Peptidyl-prolyl cis-trans isomerase C is an enzyme that speeds rotation about peptide bonds preceding proline. The site considered here combined hydrophobic side chains on loops and strands with a short helix rich in positive charge.

Target sequence: MANKVKASHILVDKHSQAEKIHDQVTKHNFSNLAKNFSTCPSRKKGGNLGEFGRGQMVKEFDKVVFAMEVGEISKPVKTKFGYHIIMRTK

Starting minibinder, 90 residues: SAYEKKIRKLVEGKSISELAEIVKELVSQFEKKKLSFRNFMIAMKILLKIGEKEGNGLFLFVSLATEDVLVNGGISRKMAKKIVSDLIDD

A model of the two together, with the target as the first chain:
Amino acid sequence: MANKVKASHILVDKHSQAEKIHDQVTKHNFSNLAKNFSTCPSRKKGGNLGEFGRGQMVKEFDKVVFAMEVGEISKPVKTKFGYHIIMRTK
Amino acid sequence: SAYEKKIRKLVEGKSISELAEIVKELVSQFEKKKLSFRNFMIAMKILLKIGEKEGNGLFLFVSLATEDVLVNGGISRKMAKKIVSDLIDD
Repeated sequence: MANKVKASHILVDKHSQAEKIHDQVTKHNFSNLAKNFSTCPSRKKGGNLGEFGRGQMVKEFDKVVFAMEVGEISKPVKTKFGYHIIMRTK
Repeated sequence: SAYEKKIRKLVEGKSISELAEIVKELVSQFEKKKLSFRNFMIAMKILLKIGEKEGNGLFLFVSLATEDVLVNGGISRKMAKKIVSDLIDD
């Protein structure tokens, strides 16, 4: 079980927008989609959140990202802040 | 955006005391789900820029208020500081 991960995300207000993003997102275009659509300030870094351990992100986000394989992109994940598309990079 | 223009009008010419009360009201609106995360963060960015120019306690107050909102939503203080740092640079 990994103690730390590295991930990027795209955060949007609406589930429908998150679904549309998920339908078109790839590892190649993830950064550009984050810059264009994300409500999180990490958008300026292509959605890059850097490295973090368990408990550093919200519970719903944490549960998903630590279960992902490296290179995987998640389906939309609901939190208090909106809907996240998560890409695990380490 | 229309919200950005609305906030700039609201904060124009306000004292530090009045701006601090506006920050508290915006936090309350977000916590009560009357304000989206997108618009909350737009407002906090505008207020951070004002605090940066004024060189008074407003910048720190807004920074801490934004961190507190993120922490209350379940994000660690460490991650919240990263997000606020990105907001300042956005």

All structures and binding outcomes were computed, and none was measured in a laboratory.

With p.Met79Gln/p.Leu87Gln in place, the binder was predicted to bind far worse than the starting baseline. In helix 5, Met79 had rested against target Phe52 and Met57, and Leu87 against target Pro41. Polar amides probably suited these hydrophobic surfaces poorly, although the variant could not be placed reliably.

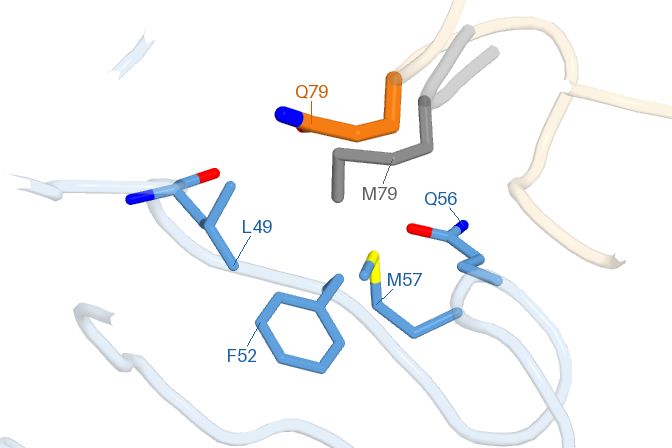
The p.Met79Gln change overlaid on the baseline pose, with the old side chain gray, the new one orange, and target Leu49, Phe52, Gln56 and Met57 blue. These views use one predicted model apiece and draw its polar contacts as dashes; the description keeps to bonds found in a majority of the models.

For p.Leu26His/p.Ser36Thr/p.Ser63Thr, the prediction was better binding, and this variant became the baseline. Loop residue Ser36 had only grazed target Asp13, whereas threonine, with its extra methyl group, packed against it. Positions 26 and 63 made no lasting target contact before or after, but their contribution could not be excluded.

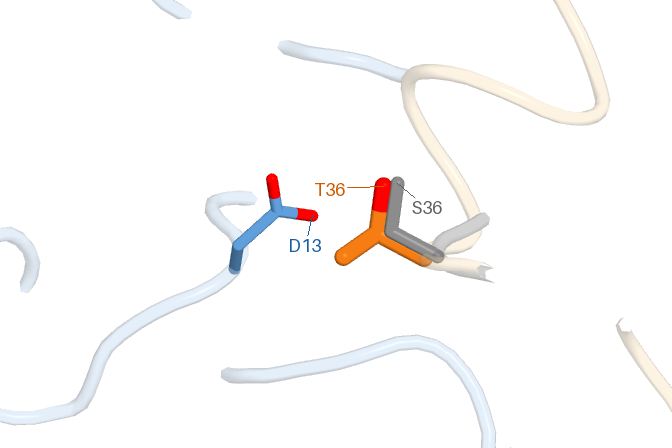
The p.Ser36Thr change beside target Asp13.

When the binder received p.Gly74Ser/p.Asp86Glu/p.Asp90Glu, its modelled affinity fell sharply. Gly74 had brushed target Met57 and Val58, while Asp86 and Asp90 had formed salt bridges with target Lys45 and Arg43, respectively. No dependable complex emerged. Since charge was conserved, the longer acids or lost loop flexibility may have been responsible.

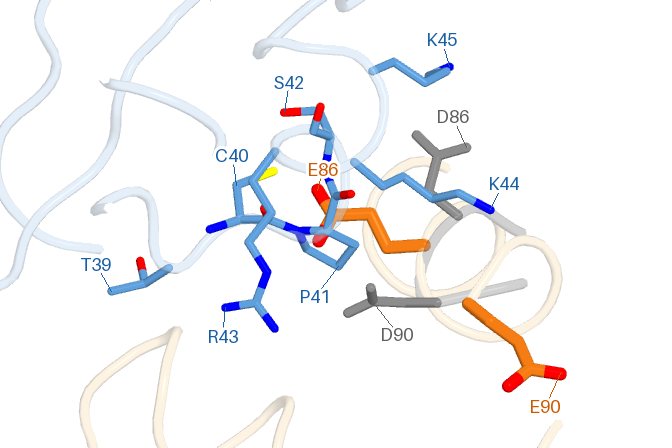
The p.Asp86Glu/p.Asp90Glu changes overlaid on the baseline pose near target Pro41, Arg43, Lys44 and Lys45.

The changes p.Ile75Tyr/p.Met79Tyr/p.Leu87Met greatly weakened predicted binding. In the loop, Tyr75 added target Met57 and Val58 to isoleucine's contact with Phe81. Tyr79 exchanged target Phe52 for packing and a backbone hydrogen bond at Leu49, and Met87 stayed on target Pro41. These richer contacts did not explain the loss.

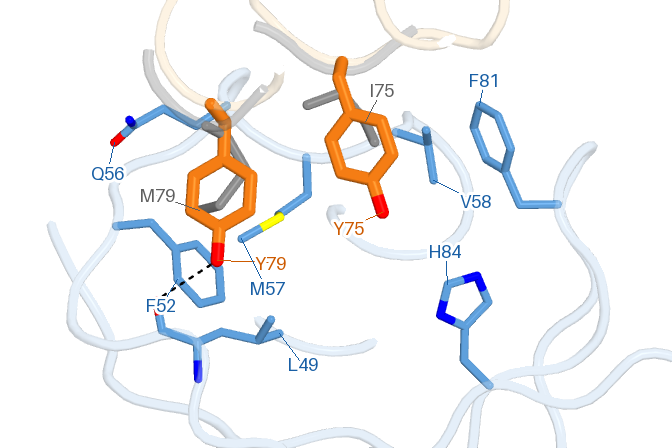
The p.Ile75Tyr/p.Met79Tyr changes among target Leu49, Phe52, Met57, Val58 and Phe81.

Carrying p.Leu70Phe/p.Ile83Phe, the binder was expected to bind better, and both changes entered the baseline. Phe70 in helix 4 kept leucine's contact with target Phe81. In helix 5, Ile83 had leaned on target Pro41, whereas Phe83 reached Cys40, Leu49 and Met57. Either ring, or both, may have filled the hydrophobic surface more completely.

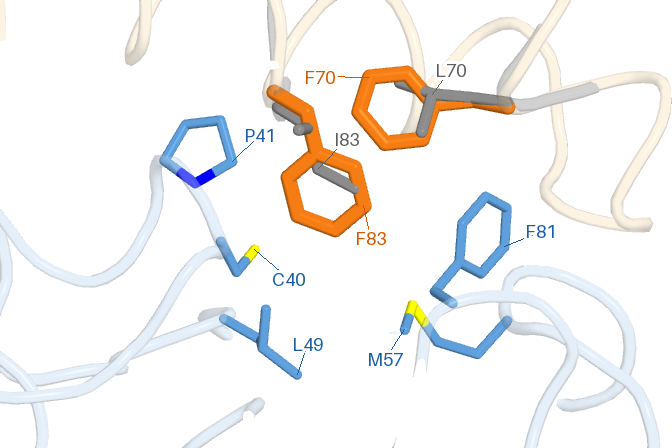
The p.Leu70Phe/p.Ile83Phe changes with target Cys40, Pro41, Leu49, Met57 and Phe81.

The computed outcome for p.Phe37Tyr/p.Ile75Leu was much worse binding. Both positions kept their target partners: Leu11, Thr39 and Phe81 for residue 37 in helix 3, and Val58 and Phe81 for residue 75. However, binder Arg38 lost hydrogen bonds to target Asp13 and the target's own Phe37, suggesting a disturbed fit along helix 3.

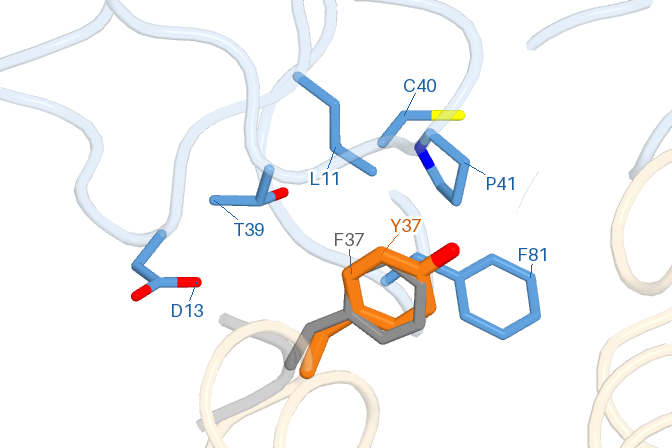
The binder's p.Phe37Tyr change near target Leu11, Asp13, Thr39 and Phe81.

After modification by p.Phe37Thr/p.Ile75Trp/p.Lys78Asn, predicted affinity dropped steeply. Thr37 replaced aromatic packing with hydrogen bonds to target Asp13 and Phe81, and Asn78 gave up a faint contact with target Gln56. Trp75 extended to target His9, Met57, Phe61 and His84. That reach may not have offset the missing ring and the lost salt bridge between binder Arg38 and target Asp13.

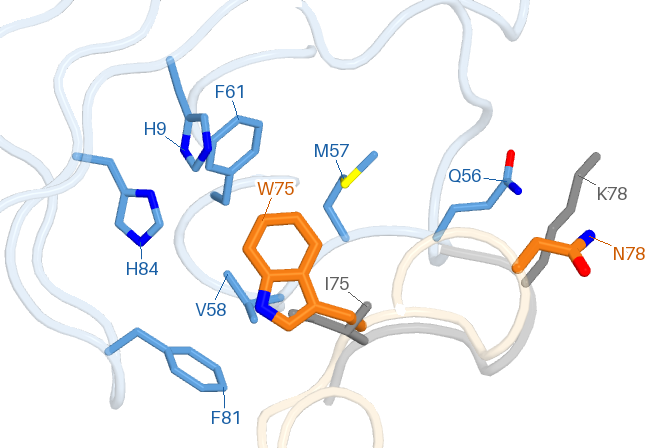
The p.Ile75Trp/p.Lys78Asn changes with target His9, Gln56, Met57, Phe61, Phe81 and His84.

Introducing p.Phe37Val/p.Asp86Trp/p.Asp89Glu severely weakened modelled binding. Val37 only skimmed the surface where phenylalanine had packed. Trp86 spread onto target Ser42 and Leu49 but surrendered the salt bridge to Lys45, which binder Glu89 took over. Binder Arg38 again lost hydrogen bonds, making a loosened helix 3 one plausible cause.

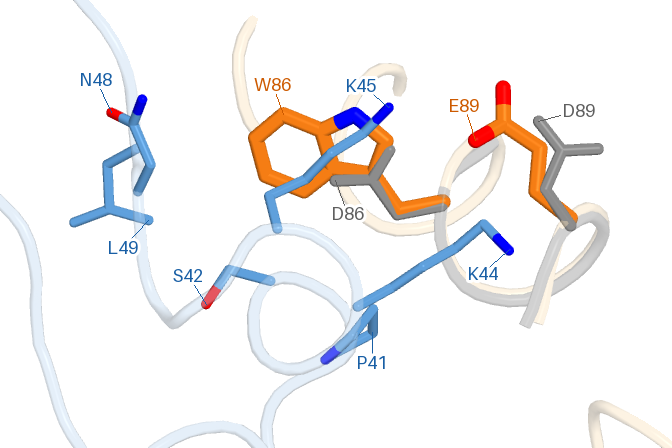
The p.Asp86Trp/p.Asp89Glu changes beside target Pro41, Ser42, Lys44, Lys45 and Leu49.

With p.Ile75Tyr/p.Lys78Ser, the binder was predicted to bind better, giving a new baseline. Tyr75 added target Met57 to Val58 and Phe81, while Ser78, like lysine, scarcely met target Gln56. Binder Phe70 gained target Pro41, although binder Arg38 lost its salt bridge. Broader packing probably helped. In hindsight, the earlier Tyr75 variant may have suffered from its accompanying changes or different baseline.

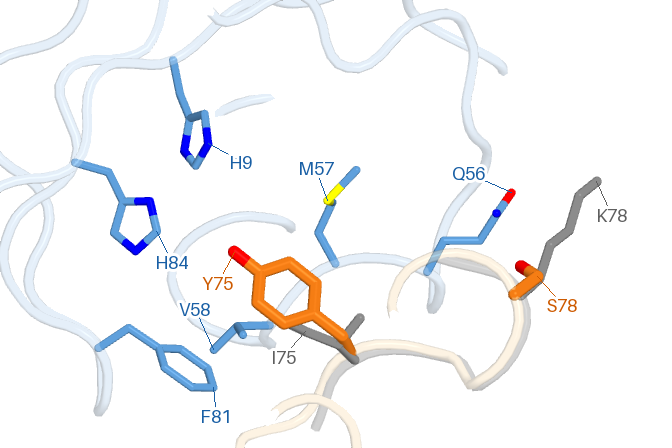
The p.Ile75Tyr/p.Lys78Ser changes near target Gln56, Met57, Val58 and Phe81.

For p.Ser78Thr/p.Asp90Glu, the forecast was essentially unchanged binding, so the baseline stood. Residue 78 remained at the fringe of target Gln56. Terminal Glu90 made only glancing contacts in place of aspartate's salt bridge to target Arg43, suggesting that this bridge mattered little.

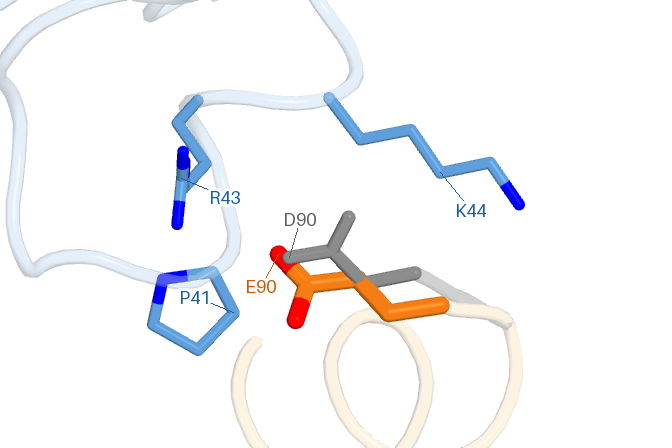
The p.Asp90Glu change beside target Pro41, Arg43 and Lys44.

When the binder was altered by p.Val69Phe/p.Asp86Glu/p.Leu87Asp, computed affinity fell heavily, leaving no credible bound arrangement. Val69 had lightly touched target Phe81, Asp86 had paired with target Lys45, and Leu87 had covered target Pro41. A carboxylate facing proline's nonpolar ring was a likely liability, though added bulk at 69 or 86 could also have interfered.

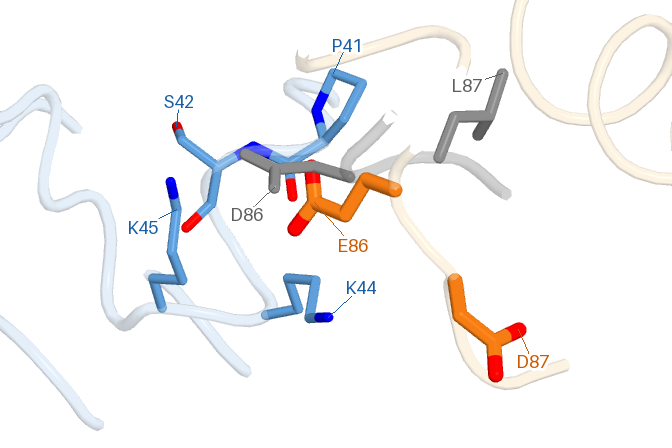
The p.Asp86Glu/p.Leu87Asp changes overlaid on the baseline pose near target Pro41, Lys44 and Lys45.

The pair p.Phe70Lys/p.Tyr75Leu greatly reduced predicted binding, and the variant's placement was uncertain. Both rings had met target Phe81, with Phe70 also on target Pro41 and Tyr75 on target Met57 and Val58. Lysine would have brought charge into this hydrophobic cluster, while leucine offered less surface.

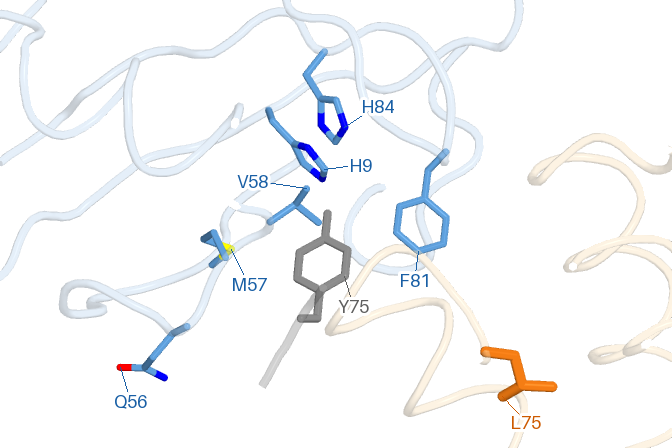
The p.Tyr75Leu change overlaid on the baseline pose near target Met57, Val58 and Phe81.

Bearing p.Glu31Lys/p.Gly74Thr/p.Phe83Met, the binder was expected to bind far worse. Glu31 in helix 2 had formed a salt bridge with target Lys80, Gly74 had skirted target Gln56 through Val58, and Phe83 had lain against target Cys40 and Leu49. Charge repulsion, loop crowding and lost packing were all possible, with no trustworthy structure to distinguish them.

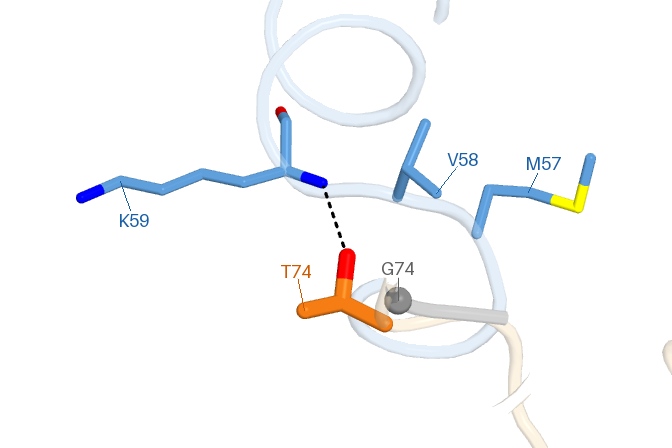
The p.Gly74Thr change beside target Met57, Val58 and Lys59.

The prediction for p.Arg38Tyr/p.Met41Asn was much poorer binding. In helix 3, Tyr38 still packed against target Thr39 but lacked arginine's hydrogen bonds to target Asp13 and Phe37. Asn41 traded methionine's packing on target Pro41 for a hydrogen bond to the Thr39 backbone, apparently inadequate compensation.

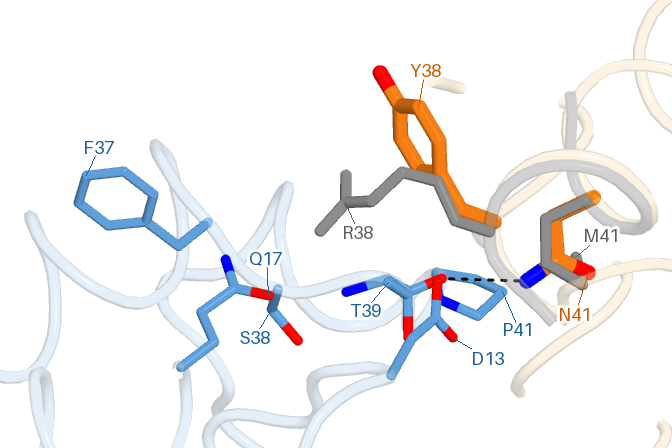
The p.Arg38Tyr/p.Met41Asn changes with target Asp13, Phe37, Thr39 and Pro41.

Following p.Tyr75Leu/p.Asp89Lys, modelled affinity fell. Leu75 kept target Val58 and Phe81 but lost Met57. Lys89 replaced a salt bridge to target Lys44 with a backbone hydrogen bond, bringing positive charge to a basic patch. Either change could have hurt. This milder loss also suggested that Lys70 had contributed to the steep decline seen earlier with Leu75.

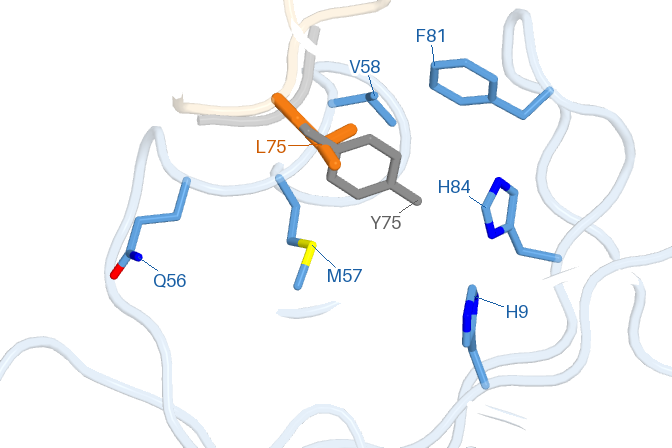
The p.Tyr75Leu change among target Met57, Val58 and Phe81.

The combination p.Ala2Val/p.Leu10Lys/p.Phe70Leu weakened predicted binding. Positions 2 and 10 in helix 1 had no persistent target contact in either form. Leu70 retained target Phe81 but no longer reached Pro41, the most direct explanation, although effects on the binder's fold remained possible.

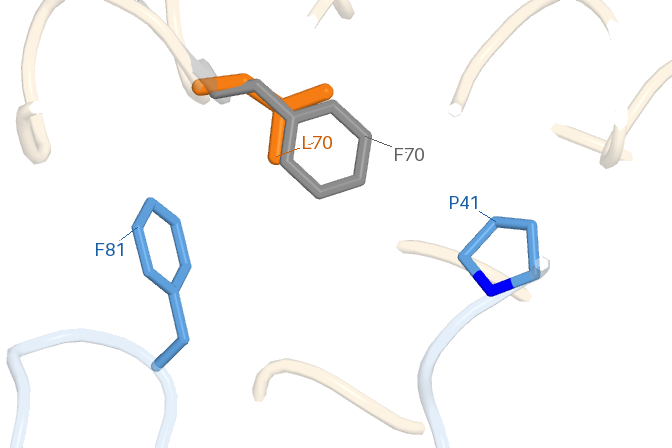
The p.Phe70Leu change with target Pro41 and Phe81.

The best design overall carried p.Leu26His/p.Ser36Thr/p.Ser63Thr/p.Leu70Phe/p.Ile75Tyr/p.Lys78Ser/p.Ile83Phe. It was predicted to bind far better than the start, with a confidently modelled interface.

Final sequence: SAYEKKIRKLVEGKSISELAEIVKEHVSQFEKKKLTFRNFMIAMKILLKIGEKEGNGLFLFVTLATEDVFVNGGYSRSMAKKFVSDLIDD

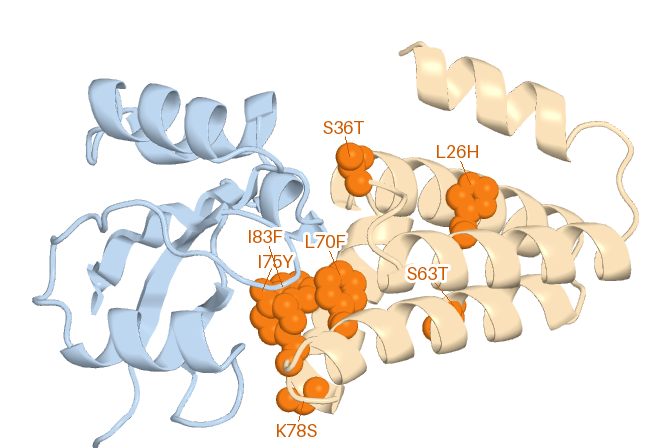
The final complex, with the target pale blue, the binder pale orange and side chains differing from the start as orange spheres.

The predictions favored an aromatic core on the binder: Phe37, Phe70 and Tyr75 around target Phe81, and Phe83 against target Cys40 and Leu49. Nonpolar Met41 and Leu87 covered target Pro41, and Met79 met target Met57. At the rim, the favored design placed Thr36 and hydrogen-bonding Arg38 by target Asp13, the Ser76 backbone against target Gln56, and acidic Glu31, Asp86 and Asp89 opposite target lysines. Positions 78 and 90 tolerated conservative changes.

Because changes always came in groups, individual preferences remained inferences. With that caution, the predictions argued against polar or charged residues on the hydrophobic surface, positive charges facing target lysines, and replacement of binder Phe37, Gly74 or Asp86. Extra contacts alone did not ensure better predicted binding.